# Substitutions in a minibinder against a Pseudomonas tail fiber assembly protein

The surface covered by this 70-residue minibinder took in a strand and its neighbouring loops, plus one face of a helix, on a tail fiber assembly protein from the Pseudomonas fluorescens group. Nothing was measured in a lab: every structure and outcome here came from a computational prediction.

Target sequence: MLYYSPGTCGFYDDKINSDIPKDSIEVTGEERSALLAGQGSLKVIAINSEGRPVLVDRTVPPEQVAARSDIELESRTTTANAKILLLAGRVDTLSYLLSDKSEQPAAAEIAELPVCEAQLKAWRQYSVSLGRITSSDGWPQAPAWPDIPE

Starting binder: MSEFEKLVKEARELAEKFKEKAEKEGIDGRGQSILDNLPEYEESGYKDEDAKELIIEELKAFIKKAKELL

The predicted pose of the binder on its target:
Amino acid sequence: MLYYSPGTCGFYDDKINSDIPKDSIEVTGEERSALLAGQGSLKVIAINSEGRPVLVDRTVPPEQVAARSDIELESRTTTANAKILLLAGRVDTLSYLLSDKSEQPAAAEIAELPVCEAQLKAWRQYSVSLGRITSSDGWPQAPAWPDIPE
Amino acid sequence: MSEFEKLVKEARELAEKFKEKAEKEGIDGRGQSILDNLPEYEESGYKDEDAKELIIEELKAFIKKAKELL
């Protein structure tokens, strides 16, 4: 006879186990195999309204959701800072090239400047949005992530 | 070391870690039930091939779950 105990979160067989918890629920071999195979990061075993062990979606604790939001913010901020630094430097170099006739800027370099300026503006606006996200109504449980530029 | 013995060893190691994490984070208590049952599992697995198959299925499922949650 096969069992599941909600109290121990354990499976038992009266032919193997000398003690079966008092809260144990009899399960079929098919139920046991499905529960064993399905539980993990996405599913947990819960007792339904009929008193049967079933797989349900795992609820991530609010503190873990908050920690994930903090990590995501750090990652996005690091990327934005790197993009802004590179683009600001390129804009500065291109601006110099276009301001000095002796440098004889190529047509491609002239065309590049407004593209870099637009990209730099987009990344700066994105960085402003990231700096404000911890004050938004959805933080940290459902952050309103701004669209990533490009 | 037999495949069964390797499985028991891995399950014991992961069950200790899983129990520690469950205590800190309030996740399910499966690690302790594995540790409590391992002596009977070892004894039964050597004596009864049908019992061994049931034990292997359970230990493999626990190892997979523990690796996903740890």

The binder's second helix lay along target C9, F11 and I16 to S18. Its third ran from target I16 past R32 and L36 to Q39 and S41. Each trial was compared with the working design, meaning the best one up to that point.

## Trial 1: R to V at position 30

Bearing R to V at position 30, the binder was predicted to bind much less strongly. The arginine, in the second helix, had hydrogen-bonded to the backbone of target C9 and packed against C9 and F11. With valine, no reliable complex emerged. Its short, branched side chain probably could not reach that patch.

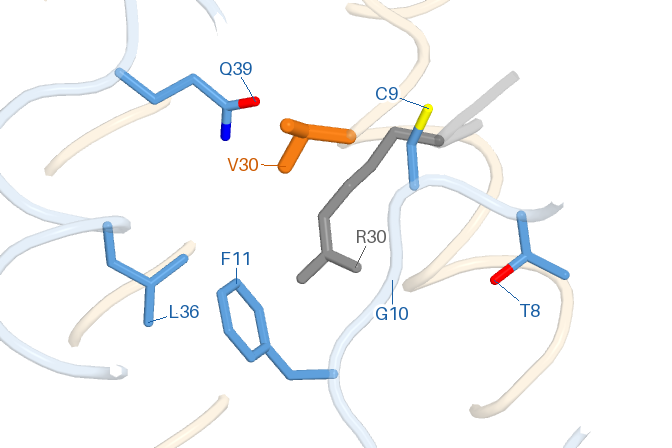
R to V at position 30 near target C9 and F11, with the old side chain gray, the new one orange and target residues blue. These views use one predicted model apiece and draw its polar contacts as dashes; the description keeps to bonds found in a majority of the models.

## Trial 2: K to M at position 65

K to M at position 65 sent predicted binding up. Late in the third helix, lysine had touched and hydrogen-bonded to target Q39. Methionine gave up the bond but lay against both Q39 and G40, suggesting that a flexible, uncharged chain suited this loop. It joined the working design.

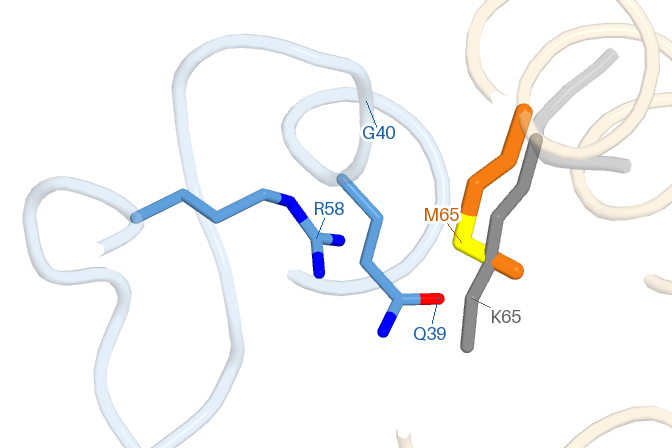
K to M at position 65, with target Q39, G40 and R58.

## Trial 3: A to T at position 61, E to D at position 68

I'd call A to T at position 61 with E to D at position 68 neutral for predicted binding. Both sat in the third helix. Threonine met target L36 as alanine had, while the shorter aspartate lost glutamate's hydrogen bond to the target S41 backbone. That bond seemed dispensable. Neither substitution was kept.

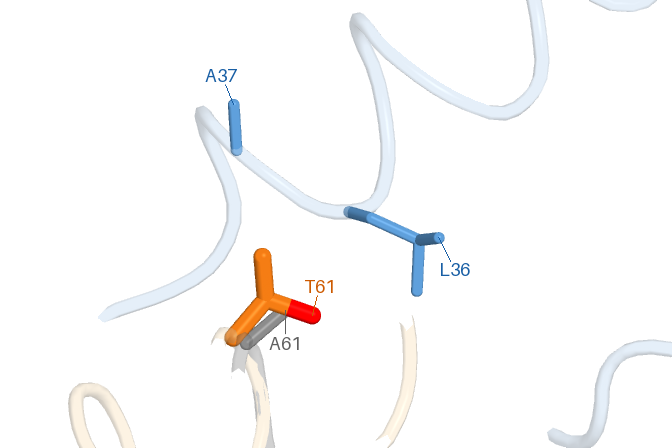
A to T at position 61, with target L36 and A37.

## Trial 4: E to Q at position 68

After E to Q at position 68, the binder was expected to bind as before. Glutamine preserved the hydrogen bond to the target S41 backbone, so the negative charge appeared unnecessary. Glutamate stayed.

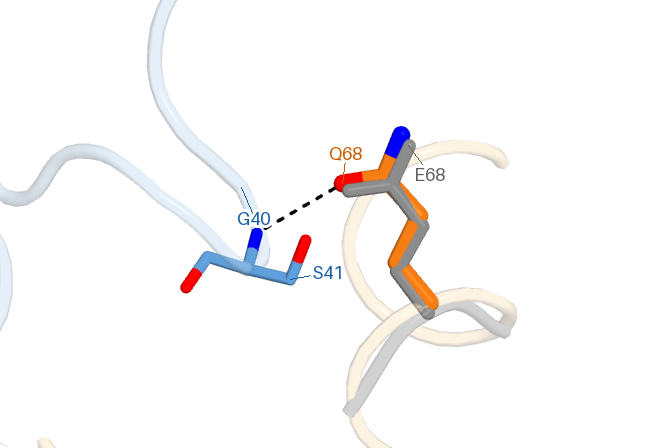
E to Q at position 68, with target G40 and S41.

## Trial 5: A to I at position 51, A to V at position 61

With A to I at position 51 and A to V at position 61, the binder was predicted to bind far more weakly. These third-helix alanines had rested on target I16 and L36, respectively, and the new binder found no convincing placement. Crowding was plausible, but this trial could not assign it to either site.

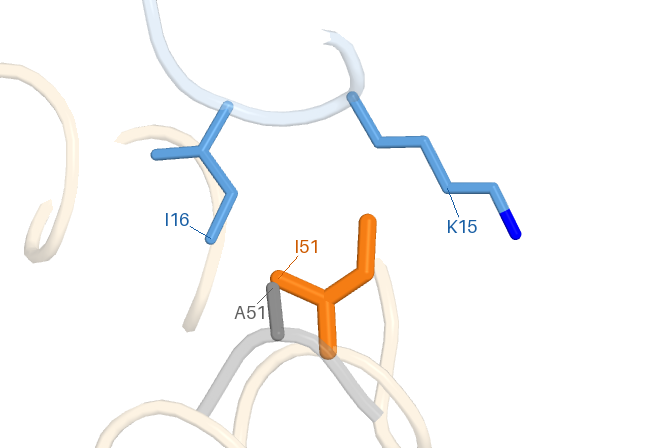
A to I at position 51, with target K15 and I16.

## Trial 6: I to L at position 27, E to A at position 40

I to L at position 27 plus E to A at position 40 left computed binding flat. Both lay in the second helix, where position 27 made no lasting target contact either way. Glutamate had touched target N17 and hydrogen-bonded to S18, whereas alanine only grazed I16 and N17. Those bonds apparently added little, perhaps because water could replace them. The pair was dropped.

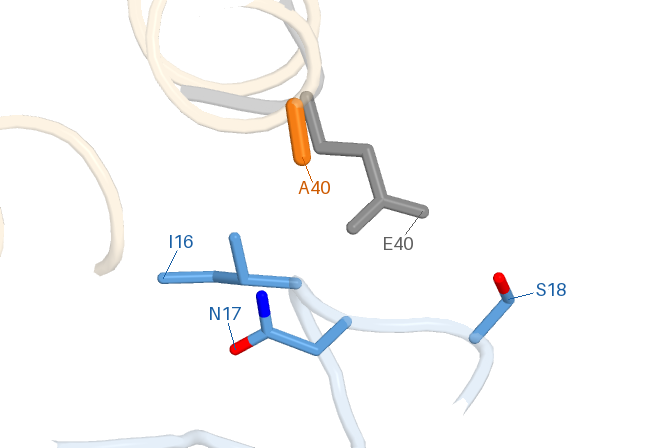
E to A at position 40, with target I16, N17 and S18.

## Trial 7: R to K at position 30

I'd rate R to K at position 30 as neutral in the prediction. In the working design, arginine packed against target C9 and F11 and now hydrogen-bonded to Q39. Lysine touched C9 and bonded to its backbone, while binder S33 picked up target T8. Another long side chain seemed an adequate stand-in, but arginine remained.

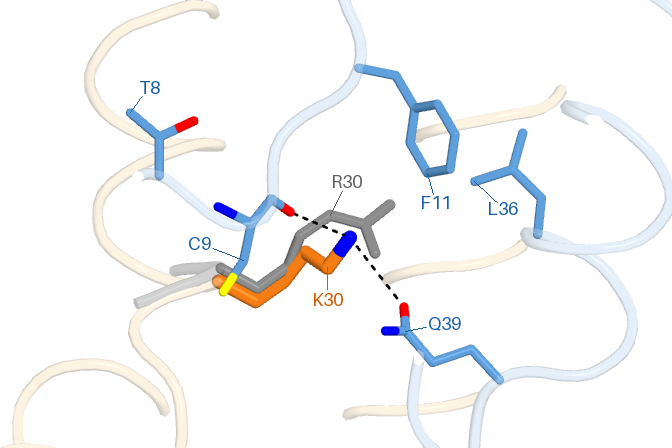
R to K at position 30, with target C9, F11 and Q39.

## Trial 8: I to V at position 27, S to M at position 44

After I to V at position 27 and S to M at position 44, modelled binding was about the same. Position 27 still had no steady partner, and methionine, at the end of the second helix, met target I16 as serine had. Binder L54 gained contact with I16, while binder E57 stopped packing against target S33. The extra hydrophobic bulk brought no evident benefit, and neither substitution was retained.

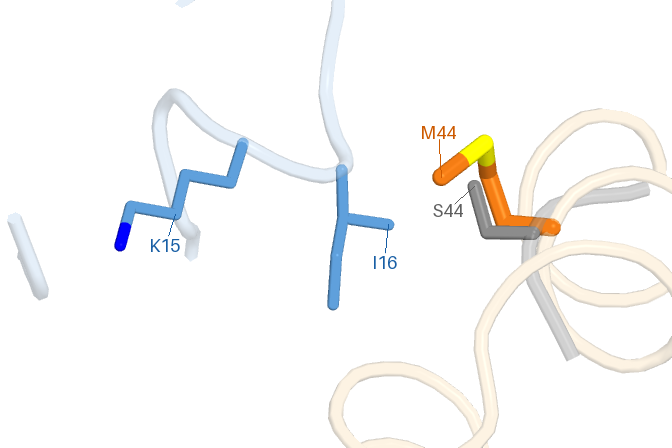
S to M at position 44, with target K15 and I16.

## Trial 9: I to N at position 55

Bearing I to N at position 55, the binder was predicted to bind much less strongly. Isoleucine had packed against target I16 from the third helix, and asparagine left no trustworthy complex. A polar amide probably spoiled this hydrophobic contact, and may have unsettled the binder's own packing.

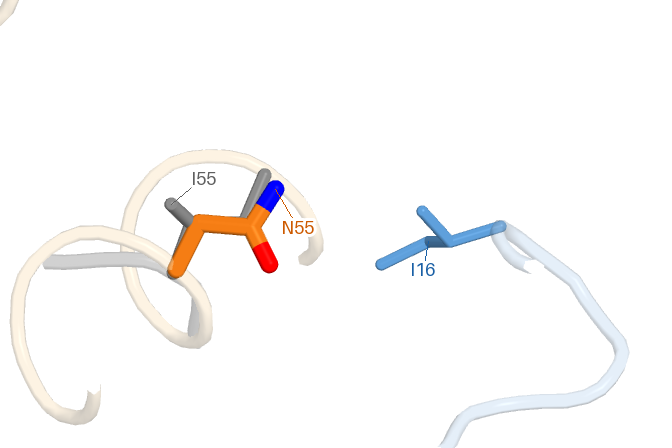
I to N at position 55, with target I16.

## Trial 10: E to D at position 57

E to D at position 57 brought predicted binding down. From the third helix, glutamate had formed a salt bridge with target R32, hydrogen-bonded to target S33, and packed against S33 and L36. Aspartate merely brushed R32. It has the same charge but one methylene fewer, so reach was the likely problem.

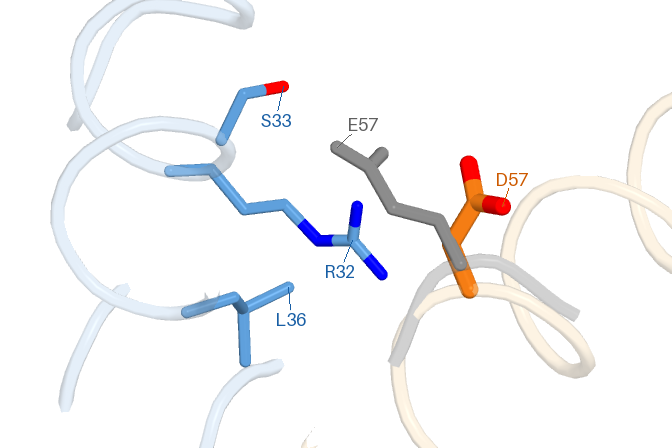
E to D at position 57, with target R32, S33 and L36.

## Trial 11: L to W at position 69

I'd call L to W at position 69 a draw for predicted binding. Near the binder's C terminus, leucine had touched target S41 and R58. Tryptophan kept both and added packing and a backbone hydrogen bond at G40, but binder R30 lost its bond to target Q39. Gains and losses may have cancelled, and leucine stayed.

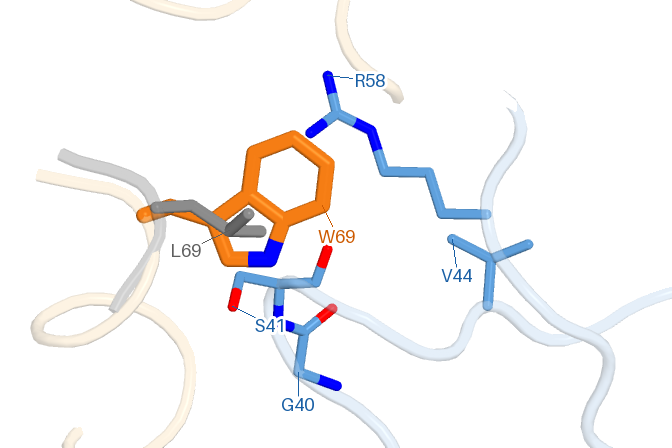
L to W at position 69, with target G40, S41, V44 and R58.

## Trial 12: Q to S at position 32, M to I at position 65

After Q to S at position 32 and M to I at position 65, the binder was expected to bind more loosely. Position 32, in the second helix, had no steady target contact in either form. Isoleucine kept methionine's contact with target Q39 but missed G40. Binder R30 also lost target C9, and binder L69 lost target R58. Isoleucine's shorter reach was one possible cause, and serine's weaker helix preference another.

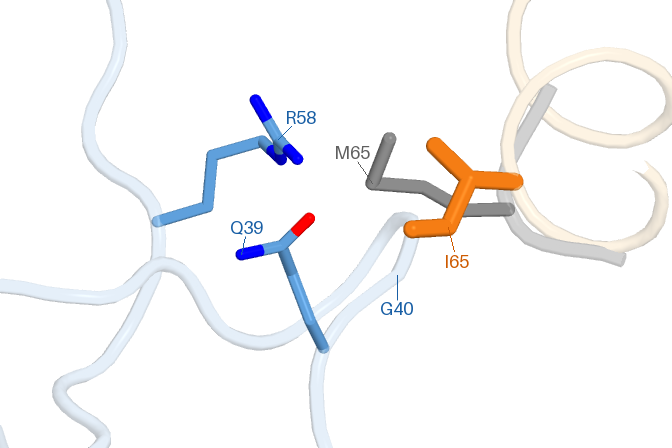
M to I at position 65, with target Q39, G40 and R58.

## Trial 13: E to K at position 40, E to K at position 68

Carrying E to K at both positions 40 and 68, the binder was predicted to bind less strongly. The first lysine only skimmed target I16 and N17, losing the bonds to S18, and the second lost S41. Binder D28 also let go of target C9, and binder R30 lost its bond to Q39. Earlier trials had shed the S18 and S41 bonds separately without harm, so the charge reversals or the combined loss may have mattered.

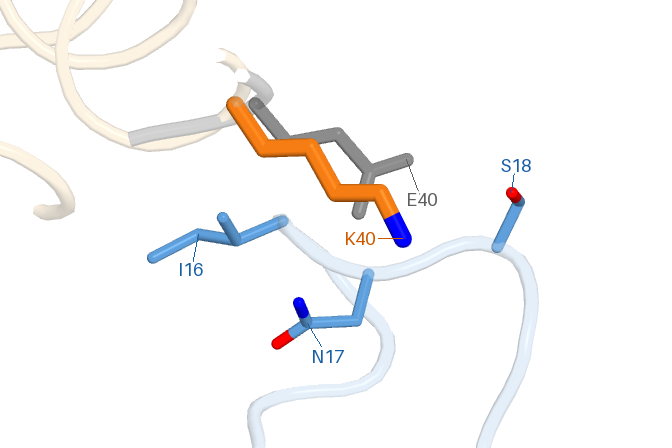
E to K at position 40, with target I16, N17 and S18.

## Trial 14: Y to T at position 41

Y to T at position 41 drove computed binding sharply down. The second-helix tyrosine had packed against target I16 and hydrogen-bonded to the F11 backbone. Threonine made no stable contact, and binder R30 lost target C9, F11 and Q39. The ring and its distant hydroxyl likely helped seat the whole helix.

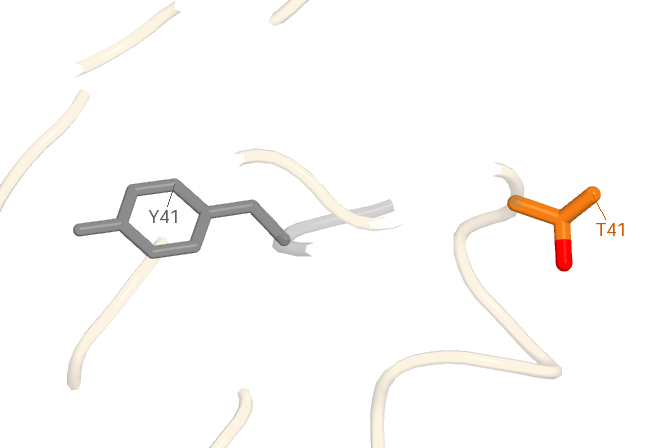
Y to T at position 41, with the old binder laid onto the new pose and no target residue close enough to draw.

## Trial 15: L to F at position 54

I'd call L to F at position 54 a loser for predicted binding. Leucine, in the third helix, had met target R32 through packing and a backbone hydrogen bond. Phenylalanine kept these and reached L2, F11, Y12, D13 and I16, and binder E40 and E58 also gained contacts. However, binder Y41 lost its bond to target F11, binder R30 lost F11, and binder S44 lost I16. The ring seemed to win its contacts by displacing the second helix.

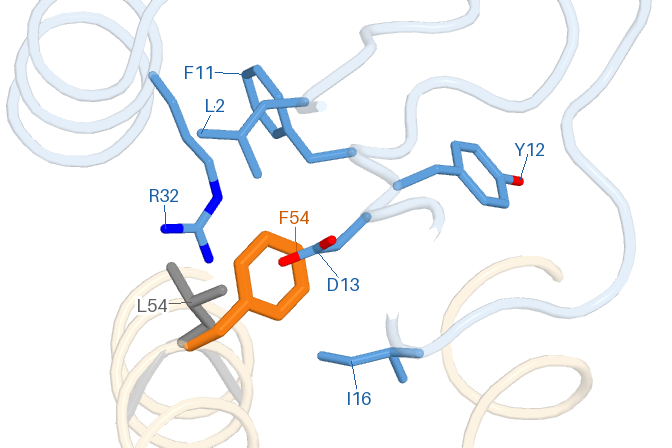
L to F at position 54, with the old binder laid onto the new pose beside target L2, F11, Y12, D13, I16 and R32.

## Trial 16: A to V at position 61

After A to V at position 61, the binder was expected to bind far more loosely. Valine still touched target L36, but binder D28 lost target C9 and binder E57 stopped packing against target S33. This substitution alone could have accounted for trial 5. Simple crowding was an incomplete explanation, since similarly shaped threonine had been tolerated in trial 3, and the contacts did not explain the difference.

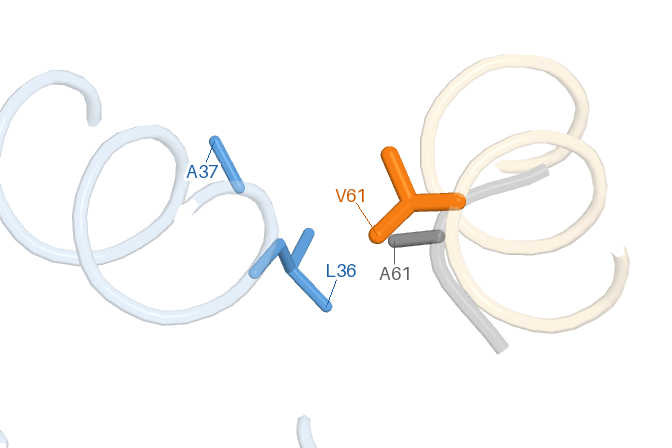
A to V at position 61, with target L36 and A37.

## Trial 17: K to Y at position 24, R to F at position 30

Bearing K to Y at position 24 and R to F at position 30, the binder was predicted to bind more strongly. In the loop before the second helix, lysine had lacked a steady partner, whereas tyrosine packed against target Q64 and hydrogen-bonded to it. Phenylalanine traded arginine's contacts with target C9 and Q39 for L36 while keeping F11, a plausible hydrophobic fit.

Binder E25 gained a backbone hydrogen bond to target R58, and binder S33 bonded to target Y12. Binder D28, S44 and L69 lost target C9, I16 and R58, respectively. Neither substitution was tested alone, and both entered the working design.

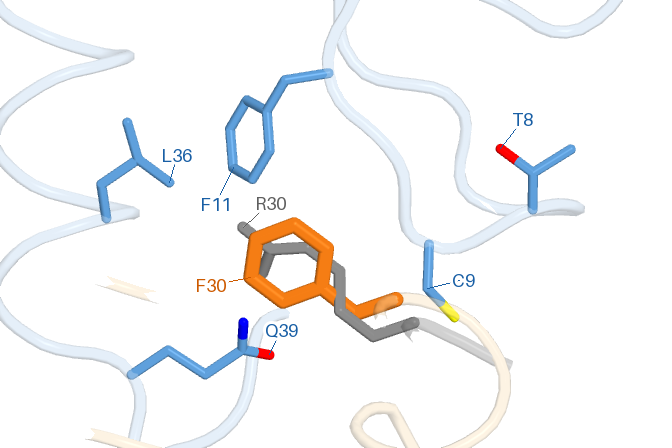
R to F at position 30, with target C9, F11, L36 and Q39.

## Trial 18: S to N at position 33

S to N at position 33 cut predicted binding steeply. Asparagine, in the second helix, kept serine's hydrogen bond to target Y12 and added contact with G10. But binder F30 lost target F11, binder Y41 lost its bond to the F11 backbone, and binder E40 stopped packing against N17. The larger side chain probably wedged the helix away from the strand.

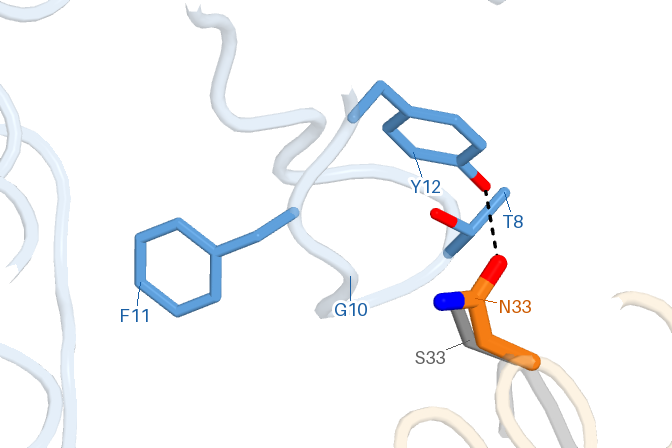
S to N at position 33, with target T8, G10, F11 and Y12.

## The resulting design

The best design came from trial 17 and carried K to Y at position 24, R to F at position 30 and K to M at position 65. It was predicted to bind far better than the start, with a confidently modelled interface.

Final binder: MSEFEKLVKEARELAEKFKEKAEYEGIDGFGQSILDNLPEYEESGYKDEDAKELIIEELKAFIKMAKELL

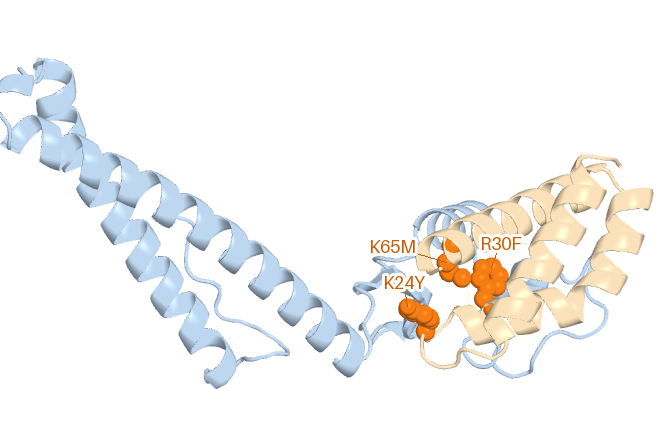
The final complex, with the target pale blue, the binder pale orange and the side chains changed from the start as orange spheres.

## What this target wants

Around target F11 and I16, the predictions favored tyrosine at binder position 41, hydrophobic isoleucine at 55 and a small serine at 33. Position 30 appeared to need a long or aromatic side chain, with phenylalanine best when paired with tyrosine at 24, which reached target Q64. Along the target's R32 to L36 helix, they favored leucine at 54, glutamate's full reach at 57 and alanine at 61, where threonine was also tolerated. Flexible methionine at 65 suited target Q39 and G40.

Binder positions 27, 40, 44, 68 and 69 accepted some variation, though not lysines at 40 and 68 together. The predictions also argued against valine at 30 or 61, asparagine at 33 or 55, threonine at 41, aspartate at 57, phenylalanine at 54, and serine at 32 combined with isoleucine at 65. Above all, they disfavored adding contacts at the expense of the binder's hold on target F11.